Researcher: The target is Activator of Hsp90 ATPase homologue 1/2-like C-terminal domain-containing protein, from the Bacteroidota/Chlorobiota group.

Target sequence: MAKKFKYNWKEFTLQAAFRGTPEKLFKMWTEPKLLCKWFLTGAKVELKKGGEYVFMWVNDAMESGKVLEVRKNSLFSFTFAGGKCDVKFRKSGKDCVVTLRQYGILTDESHKVGTHMGCQLGWTFFFANLKSVLESGTDLREFNPKHLKEGTVFY

Starting nanobody, numbered sequentially along its chain: DVQLQESGGGSVQAGGSLTLSCTASGLGGRRYLLGWYRQAPGKERELIATISDAGNTFYKDSVQGRFIITRDNTGDNTKSTVTLQMNRLKPEDTAVYYCNTLRVRTGDETWGQGTRVTVSS

This is the structural model for those sequences.
């Protein structure tokens, strides 16, 4: 009795709770200095609709795009990896629930593997790193250039 | 401390070219993103172009294909010069242009004093 299941390759959603307020988590996602603590090694963000952003990661990969919408402390929406990301921030007691939806993902095999699976893996790691930095002060990213050149999966 | 010395700029007719230069010193052997912003009268400052120490570049759509950012680092990474070659200039490019550094990993920024560029029709 196998169920037919149709997986949606066009989008995915990740959600986690973090110690902090929506204001704190919104800043962690929108301010260059705070982005560098857990996600990036360089960032520029013009935090307004139509603003430009530039992200740079430990491995010197760069992504640029546009800010699509900003609602202070509740929504940061931007273009990403050929599609879009919406990052929502909601108070839950002493925590902030952050929900990331990435959507508009192309569905050919290259984008299924490279974008859908690749970004979902990457965002999952960085959600864990954000929690580690906020709760323990420990940054899980790899910074050793030798390991990065060898294709370490933990950025 | 990072110090920035900007040069270039001035007035030019539409269709002309200008080169802006910015020398960043006091880098301490560390890695930086270098770039240029501009601010037109009555408008917010906007990112125009940036370049990593690995040579990766970003250009704002309105300048893509007309502006070229390059950088030249000393071998010990204590000083860098970032250059913005601006070609086929339009009146809409009239602004004060600011050199900017962002320290890799920390996100700390330093800004130049600004260099005026005027493009007349």
């Amino acid at each position: 009795m196998a169920k037919k299941f149709k997986y949606n390759w066009k989008e995915f959603t990740l959600q986690a709770a973090f110690r902090g307020t929506p204001e704190k988590l919104f800043k962690m996602w929108t301010e260059p200095k705070l982005l560098c603590k857990w996600f990036l090694t360089g960032a520029k963000v013009e935090l307004k609709k139509g603003g430009e952003y530039v992200f740079m990661w430990v491995n010197d990969a760069m992504e640029s795009g546009k800010v699509l919408e900003v609602r202070k402390n509740s929504l940061f929406s931007f273009t990403f990896a050929g599609g879009k990301c919406d990052v929502k921030f909601r108070k839950s007691g002493k925590d902030c629930v952050v929900t990331l939806r990435q959507y508009g993902i192309l569905t050919d095999e290259s984008h299924k593997v490279g974008t859908h699976m690749g970004c979902q893996l990457g965002w999952t790691f960085f959600f864990a790193n954000l929690k580690s930095v906020l709760e323990s002060g420990t940054d899980l990213r790899e910074f050793n250039p030798k390991h990065l050149k060898e294709g370490t999966v933990f950025y | 401390d990072v110090q920035l010395q900007e040069s270039g700029g001035g007035s030019v007719q539409a269709g002309g070219s200008l080169t802006l230069s910015c020398t960043a010193s006091g880098l301490g052997g560390r890695r930086y993103l270098l770039g240029w912003y501009r601010q037109a009268p009555g408008k917010e400052r906007e990112l125009i172009a940036t370049i990593s120490d690995a040579g990766n570049t970003f250009y704002k759509d309105s300048v893509q294909g007309r502006f070229i950012i390059t950088r030249d680092n000393t071998g010990d990474n204590t000083k860098s010069t970032v250059t913005l070659q601006m070609n086929r200039l339009k009146p809409e490019d009239t602004a004060v242009y600011y050199c900017n550094t962002l320290r890799v990993r920390t996100g700390d920024e330093t800004w130049g004093q600004g260099t005026r560029v005027t493009v007349s029709s």

Modeller: Every structure and binding outcome here comes from computation rather than experiment.

Researcher: The first design makes S52→Y in the binder's CDR2, where serine grazes target M56 and M62. What happens?

Modeller: The modelled interaction gets much weaker. No reliable pose emerges, but the tyrosine ring is probably too large for the space beside these methionines.

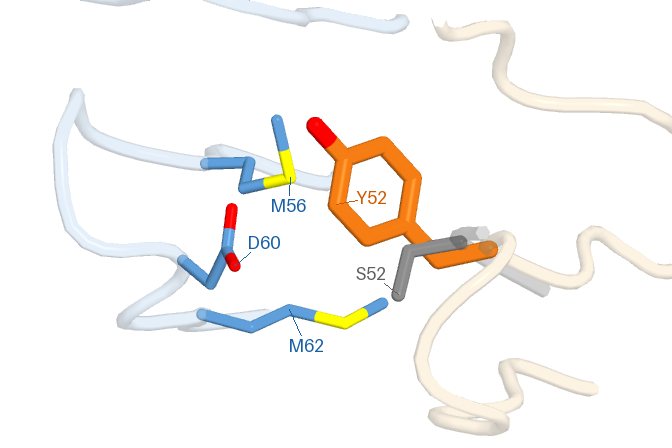
S52→Y near target M56, D60 and M62, with the old side chain gray, the new one orange and target residues blue. Dashes in these pictures mark polar contacts in a single prediction; the text goes by what most predictions agree on, which may be fewer bonds.

Researcher: Binder R31, in CDR1, forms a salt bridge with target D60. What does R31→K do?

Modeller: Predicted binding stays about level, and the parent is kept. Lysine makes the same bridge, suggesting that either positive side chain serves.

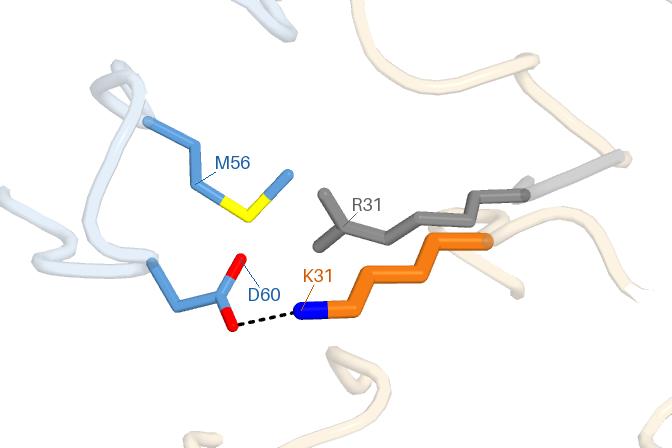
R31→K with target M56 and D60.

Researcher: And R105→E in CDR3? The arginine rests against target F143, and its backbone hydrogen-bonds to that of target T41.

Modeller: A large predicted loss. The binder has no dependable placement, so I can only infer that negative charge is unwelcome here.

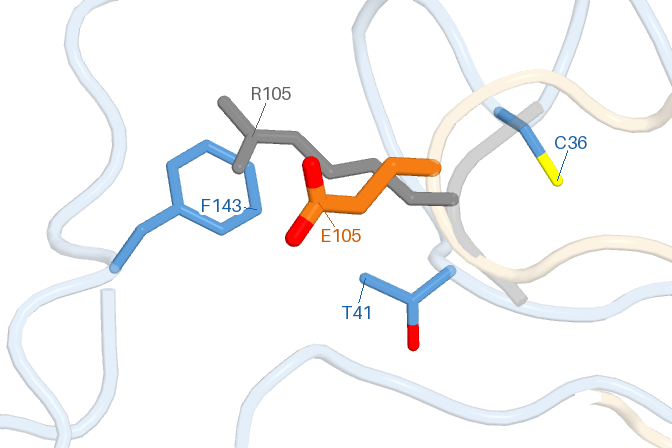
R105→E with target C36, T41 and F143.

Researcher: Also in CDR3, G107 lies at the edge of contact with target K33 and C36. How does G107→L fare?

Modeller: The modelled interaction gets weaker. The pose is uncertain, though leucine may need more room than this spot offers.

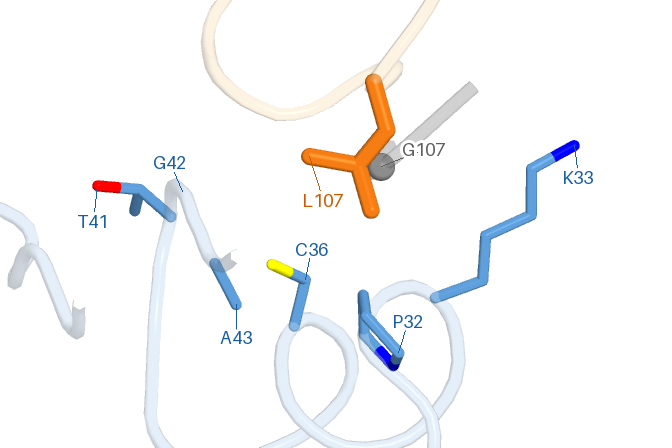
G107→L with target P32, K33, C36 and T41 to A43.

Researcher: What about V104→L? This CDR3 valine sits against target T41 and M56.

Modeller: It brings a large predicted gain and becomes the parent. Leucine touches the same residues, while binder Y37 gains a hydrogen bond to target K44, binder S52 settles against target M56, and binder R105 adds a backbone hydrogen bond to target T41. The longer hydrophobic side chain probably fills the space better, seating its neighbours more closely.

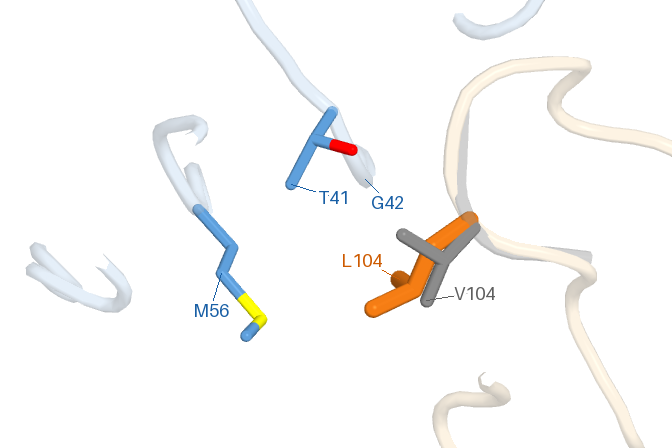
V104→L with target T41, G42 and M56.

Researcher: With L104 in place, binder S52 now leans on target M56. What comes of S52→V?

Modeller: The modelled interaction is far weaker than the parent's. Valine still meets M56, but binder L33 loses that methionine and R105 loses its added bond to target T41, despite some new packing by CDR3. The branched side chain may nudge its neighbours out of place.

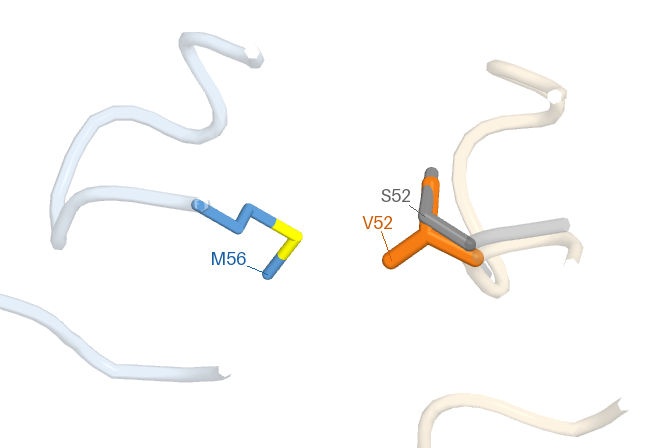
S52→V with target M56.

Researcher: In CDR2, F58 lies across target E52, V54 and S64. And F58→T?

Modeller: That gives a predicted loss. Threonine keeps V54 and S64 but misses E52. Binder L33 also parts from target G42 and M56, and binder T50 from target V54, so the broad ring seems to support the surrounding packing.

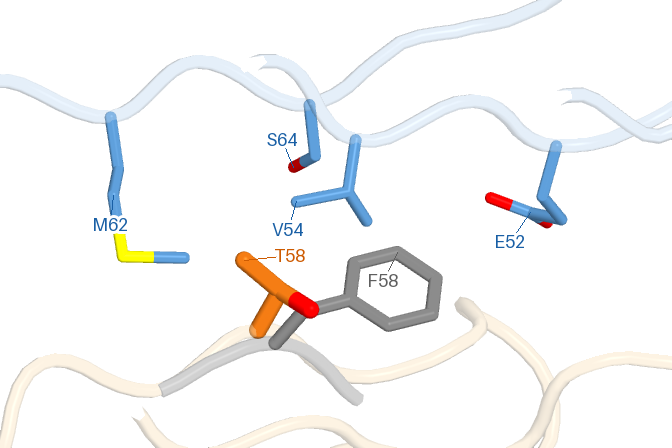
F58→T with target E52, V54, M62 and S64.

Researcher: How does G107→R do, at the CDR3 glycine that skims target K33 and C36?

Modeller: Predicted binding falls steeply. The binder adopts a different pose, with arginine hydrogen-bonding to the backbone of target K149. A long, positive side chain probably fits poorly beside K33 in the parent's arrangement.

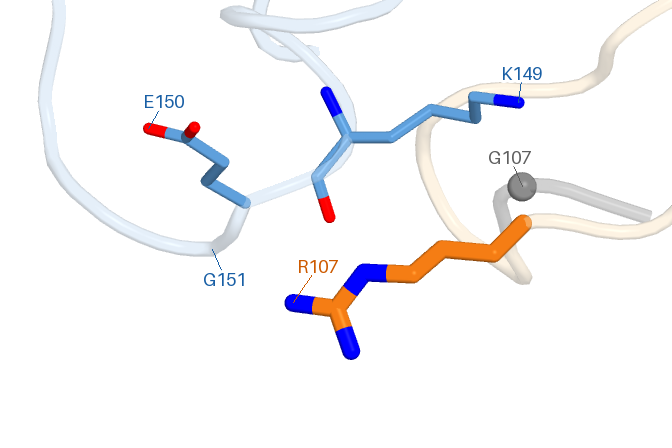
G107→R with target K149, E150 and G151, the old binder laid onto the new pose.

Researcher: R103, in CDR3, has only marginal contact with target T41. What follows from R103→D?

Modeller: The modelled interaction weakens greatly, and no trustworthy pose remains. So faint a contact doesn't explain this; reversing the charge may disturb the loop's shape or electrostatics.

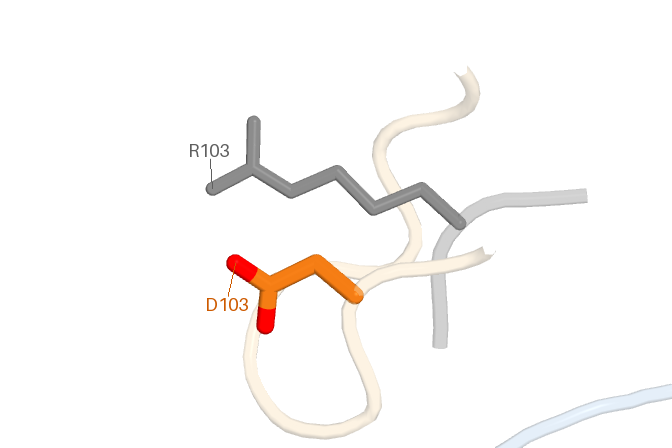
R103→D, with no target residue close enough to draw.

Researcher: L104→S changes the CDR3 leucine lying against target T41 and M56. What is the result?

Modeller: A large predicted loss. Serine hydrogen-bonds to the T41 backbone but gives up the leucine's packing, and binder Y37 loses its bond to target K44. Binder L33 and T50 also shed contacts, while L102 and R105 gain some. A polar bond apparently cannot replace hydrophobic bulk here.

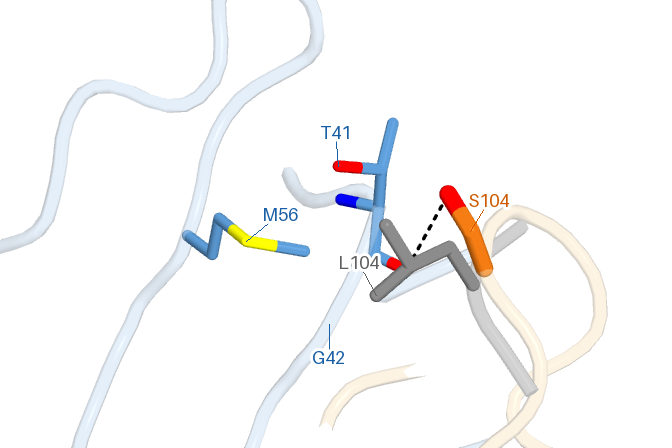
L104→S with target T41, G42 and M56.

Researcher: And G107→A, again at the glycine just brushing target K33 and C36?

Modeller: The modelled interaction gets stronger, making this design, with L104 and A107, the parent. Alanine nestles against target P32 and K33, although binder D53 now lies near the like-charged target D60. A methyl group seems to fill a gap too small for leucine or arginine.

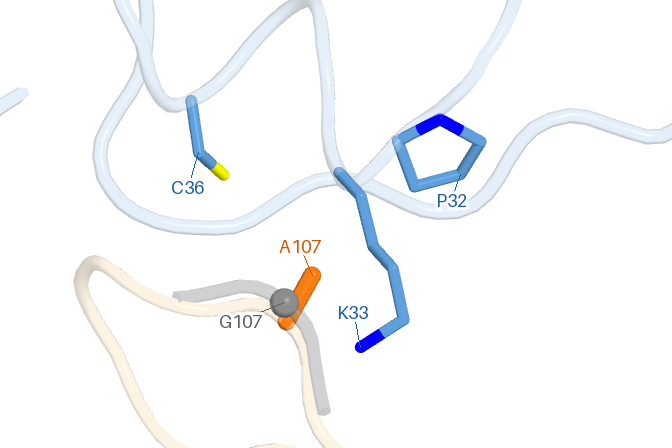
G107→A with target P32, K33 and C36.

Researcher: Its CDR3 neighbour T106 hardly reaches target K33. What does T106→Y give?

Modeller: The predicted loss is large, with no settled pose. The contacts offer little explanation, but threonine may help shape the loop in a way tyrosine cannot.

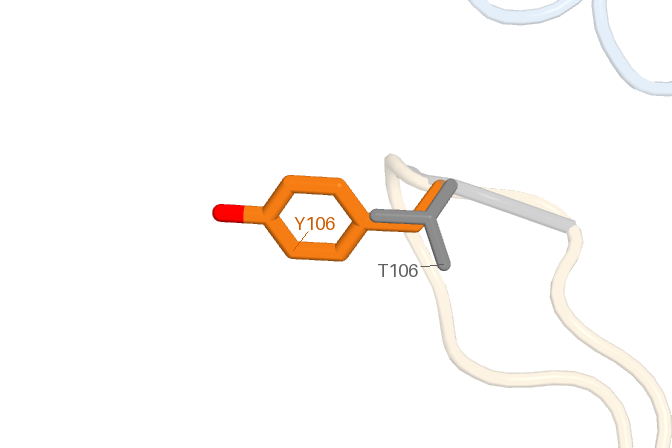
T106→Y, with no target residue near enough to show.

Researcher: What about R105→D, where the CDR3 arginine touches target F143 and pairs backbones with target T41?

Modeller: The modelled interaction becomes much weaker. Aspartate retains the backbone bond and loses F143. Together with the glutamate result, this suggests the position tolerates acids badly.

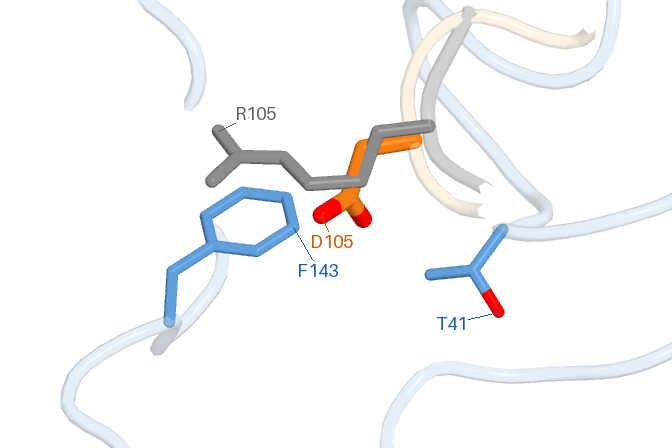
R105→D with target T41 and F143.

Researcher: Binder S52 still contacts target M56. How does S52→V fare in the parent carrying A107?

Modeller: There is a predicted loss, though less severe than before. Valine keeps M56, while binder L33 trades that contact for target K44, and binder A54 leaves target D60. L33 loses M56 in both backgrounds, which hints at crowding around the methionine.

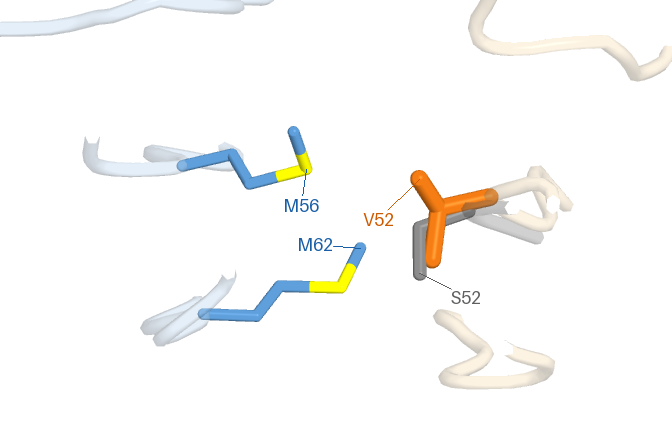
S52→V with target M56 and M62.

Researcher: And L104→T, at the CDR3 leucine that meets target T41 and M56?

Modeller: Predicted binding drops sharply, and the binder cannot be placed with confidence. Threonine, like serine, is shorter and more polar than leucine, so it probably covers this patch poorly.

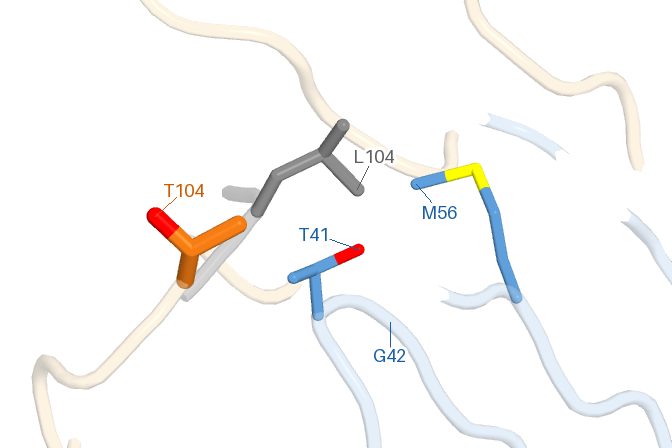
L104→T with target T41, G42 and M56.

Researcher: T106→Q changes the CDR3 threonine lightly touching target K33. How does that go?

Modeller: It makes the modelled interaction far weaker and leaves the pose in doubt. Neither glutamine nor tyrosine substitutes, so the loop may depend on threonine's compact, branched shape.

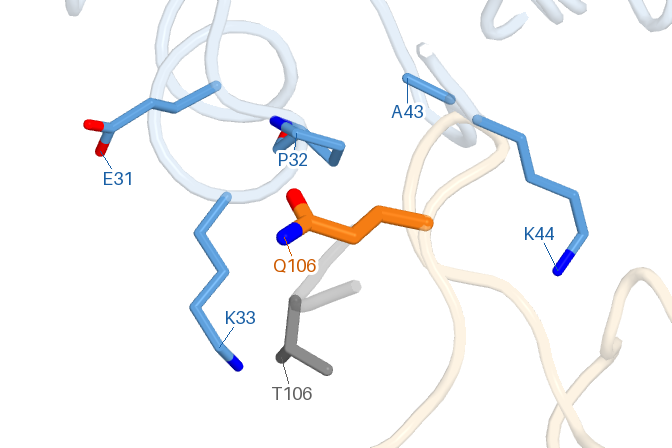
T106→Q with target E31, P32, K33, A43 and K44, the variant laid onto the earlier design's pose.

Researcher: What happens with R105→G, given the arginine's contact with target F143 and backbone bond to target T41?

Modeller: Predicted binding is essentially unchanged, so the parent stays. Glycine loses F143 but keeps the backbone pairing and makes a further backbone hydrogen bond to T41. The main chain appears to matter most, and the losses with acids more likely reflect the acid itself than the missing arginine.

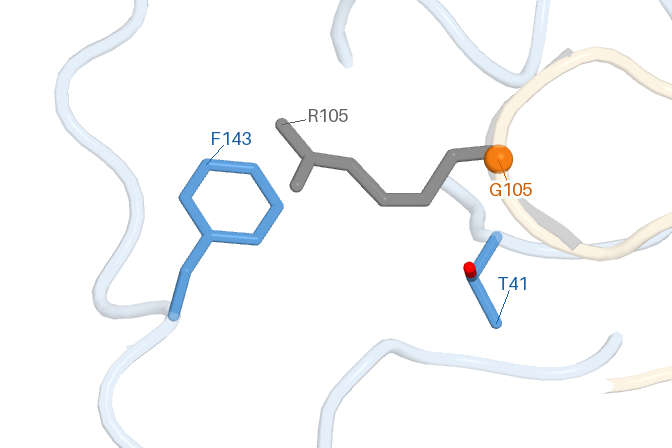
R105→G with target T41 and F143.

Researcher: In CDR2, T57 just grazes target M62. What does T57→S do?

Modeller: The modelled interaction holds about steady, and the parent is retained. Serine touches M62 just as lightly, suggesting that threonine's methyl group contributes little.

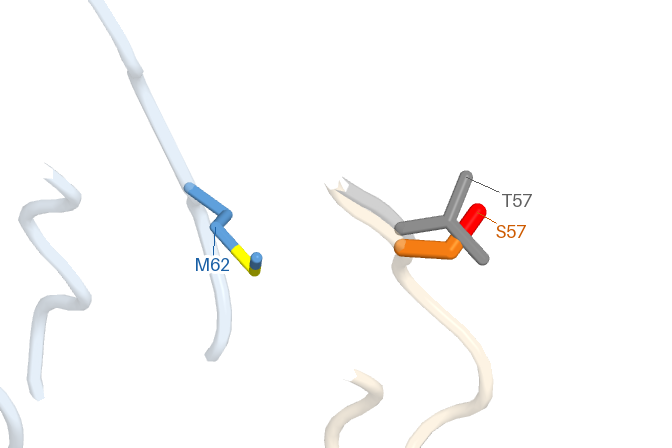
T57→S with target M62.

Researcher: Which design is best overall?

Modeller: The one carrying V104→L and G107→A, a large predicted gain over the start with a confidently modelled interface.

Its sequence: DVQLQESGGGSVQAGGSLTLSCTASGLGGRRYLLGWYRQAPGKERELIATISDAGNTFYKDSVQGRFIITRDNTGDNTKSTVTLQMNRLKPEDTAVYYCNTLRLRTADETWGQGTRVTVSS

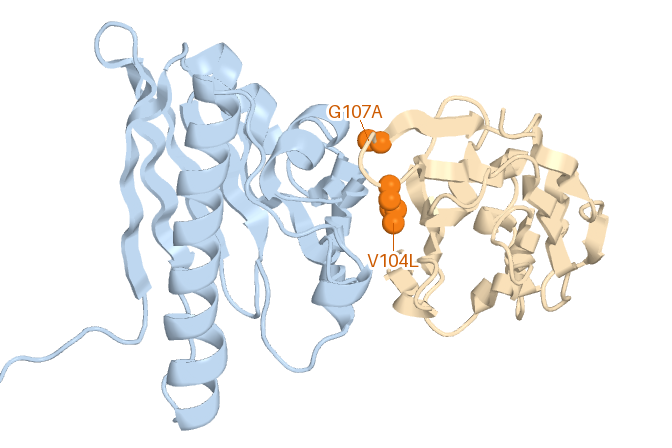
The whole final complex, with the target pale blue, the binder pale orange and the side chains that differ from the start as orange spheres.

Researcher: What does this target want from a binder?

Modeller: The predictions favor hydrophobic side chains of closely matched size in CDR3: leucine at 104 against target T41 and M56, and alanine at 107 against target P32 and K33. Between them, position 105 pairs its backbone with target T41, as either arginine or glycine. In CDR2, they favor a small serine at 52 and an aromatic ring at 58 across target E52, V54 and S64.

Complementary charges surround this packing. Binder R31 and K60 pair with target D60 and E52, while binder E44, D61, D108 and E109 pair with target K48, K66, K33 and K44, respectively. Binder Y37 and N100 also hydrogen-bond to K44. Of these binder positions only 31 is varied, and lysine does about as well there.

The predictions argue against acids at 103 or 105, short polar residues at 104, long side chains at 107, added bulk at 52 and shrinking F58. They also favor keeping T106, whose faint contact with the target understates the modelled cost of replacing it.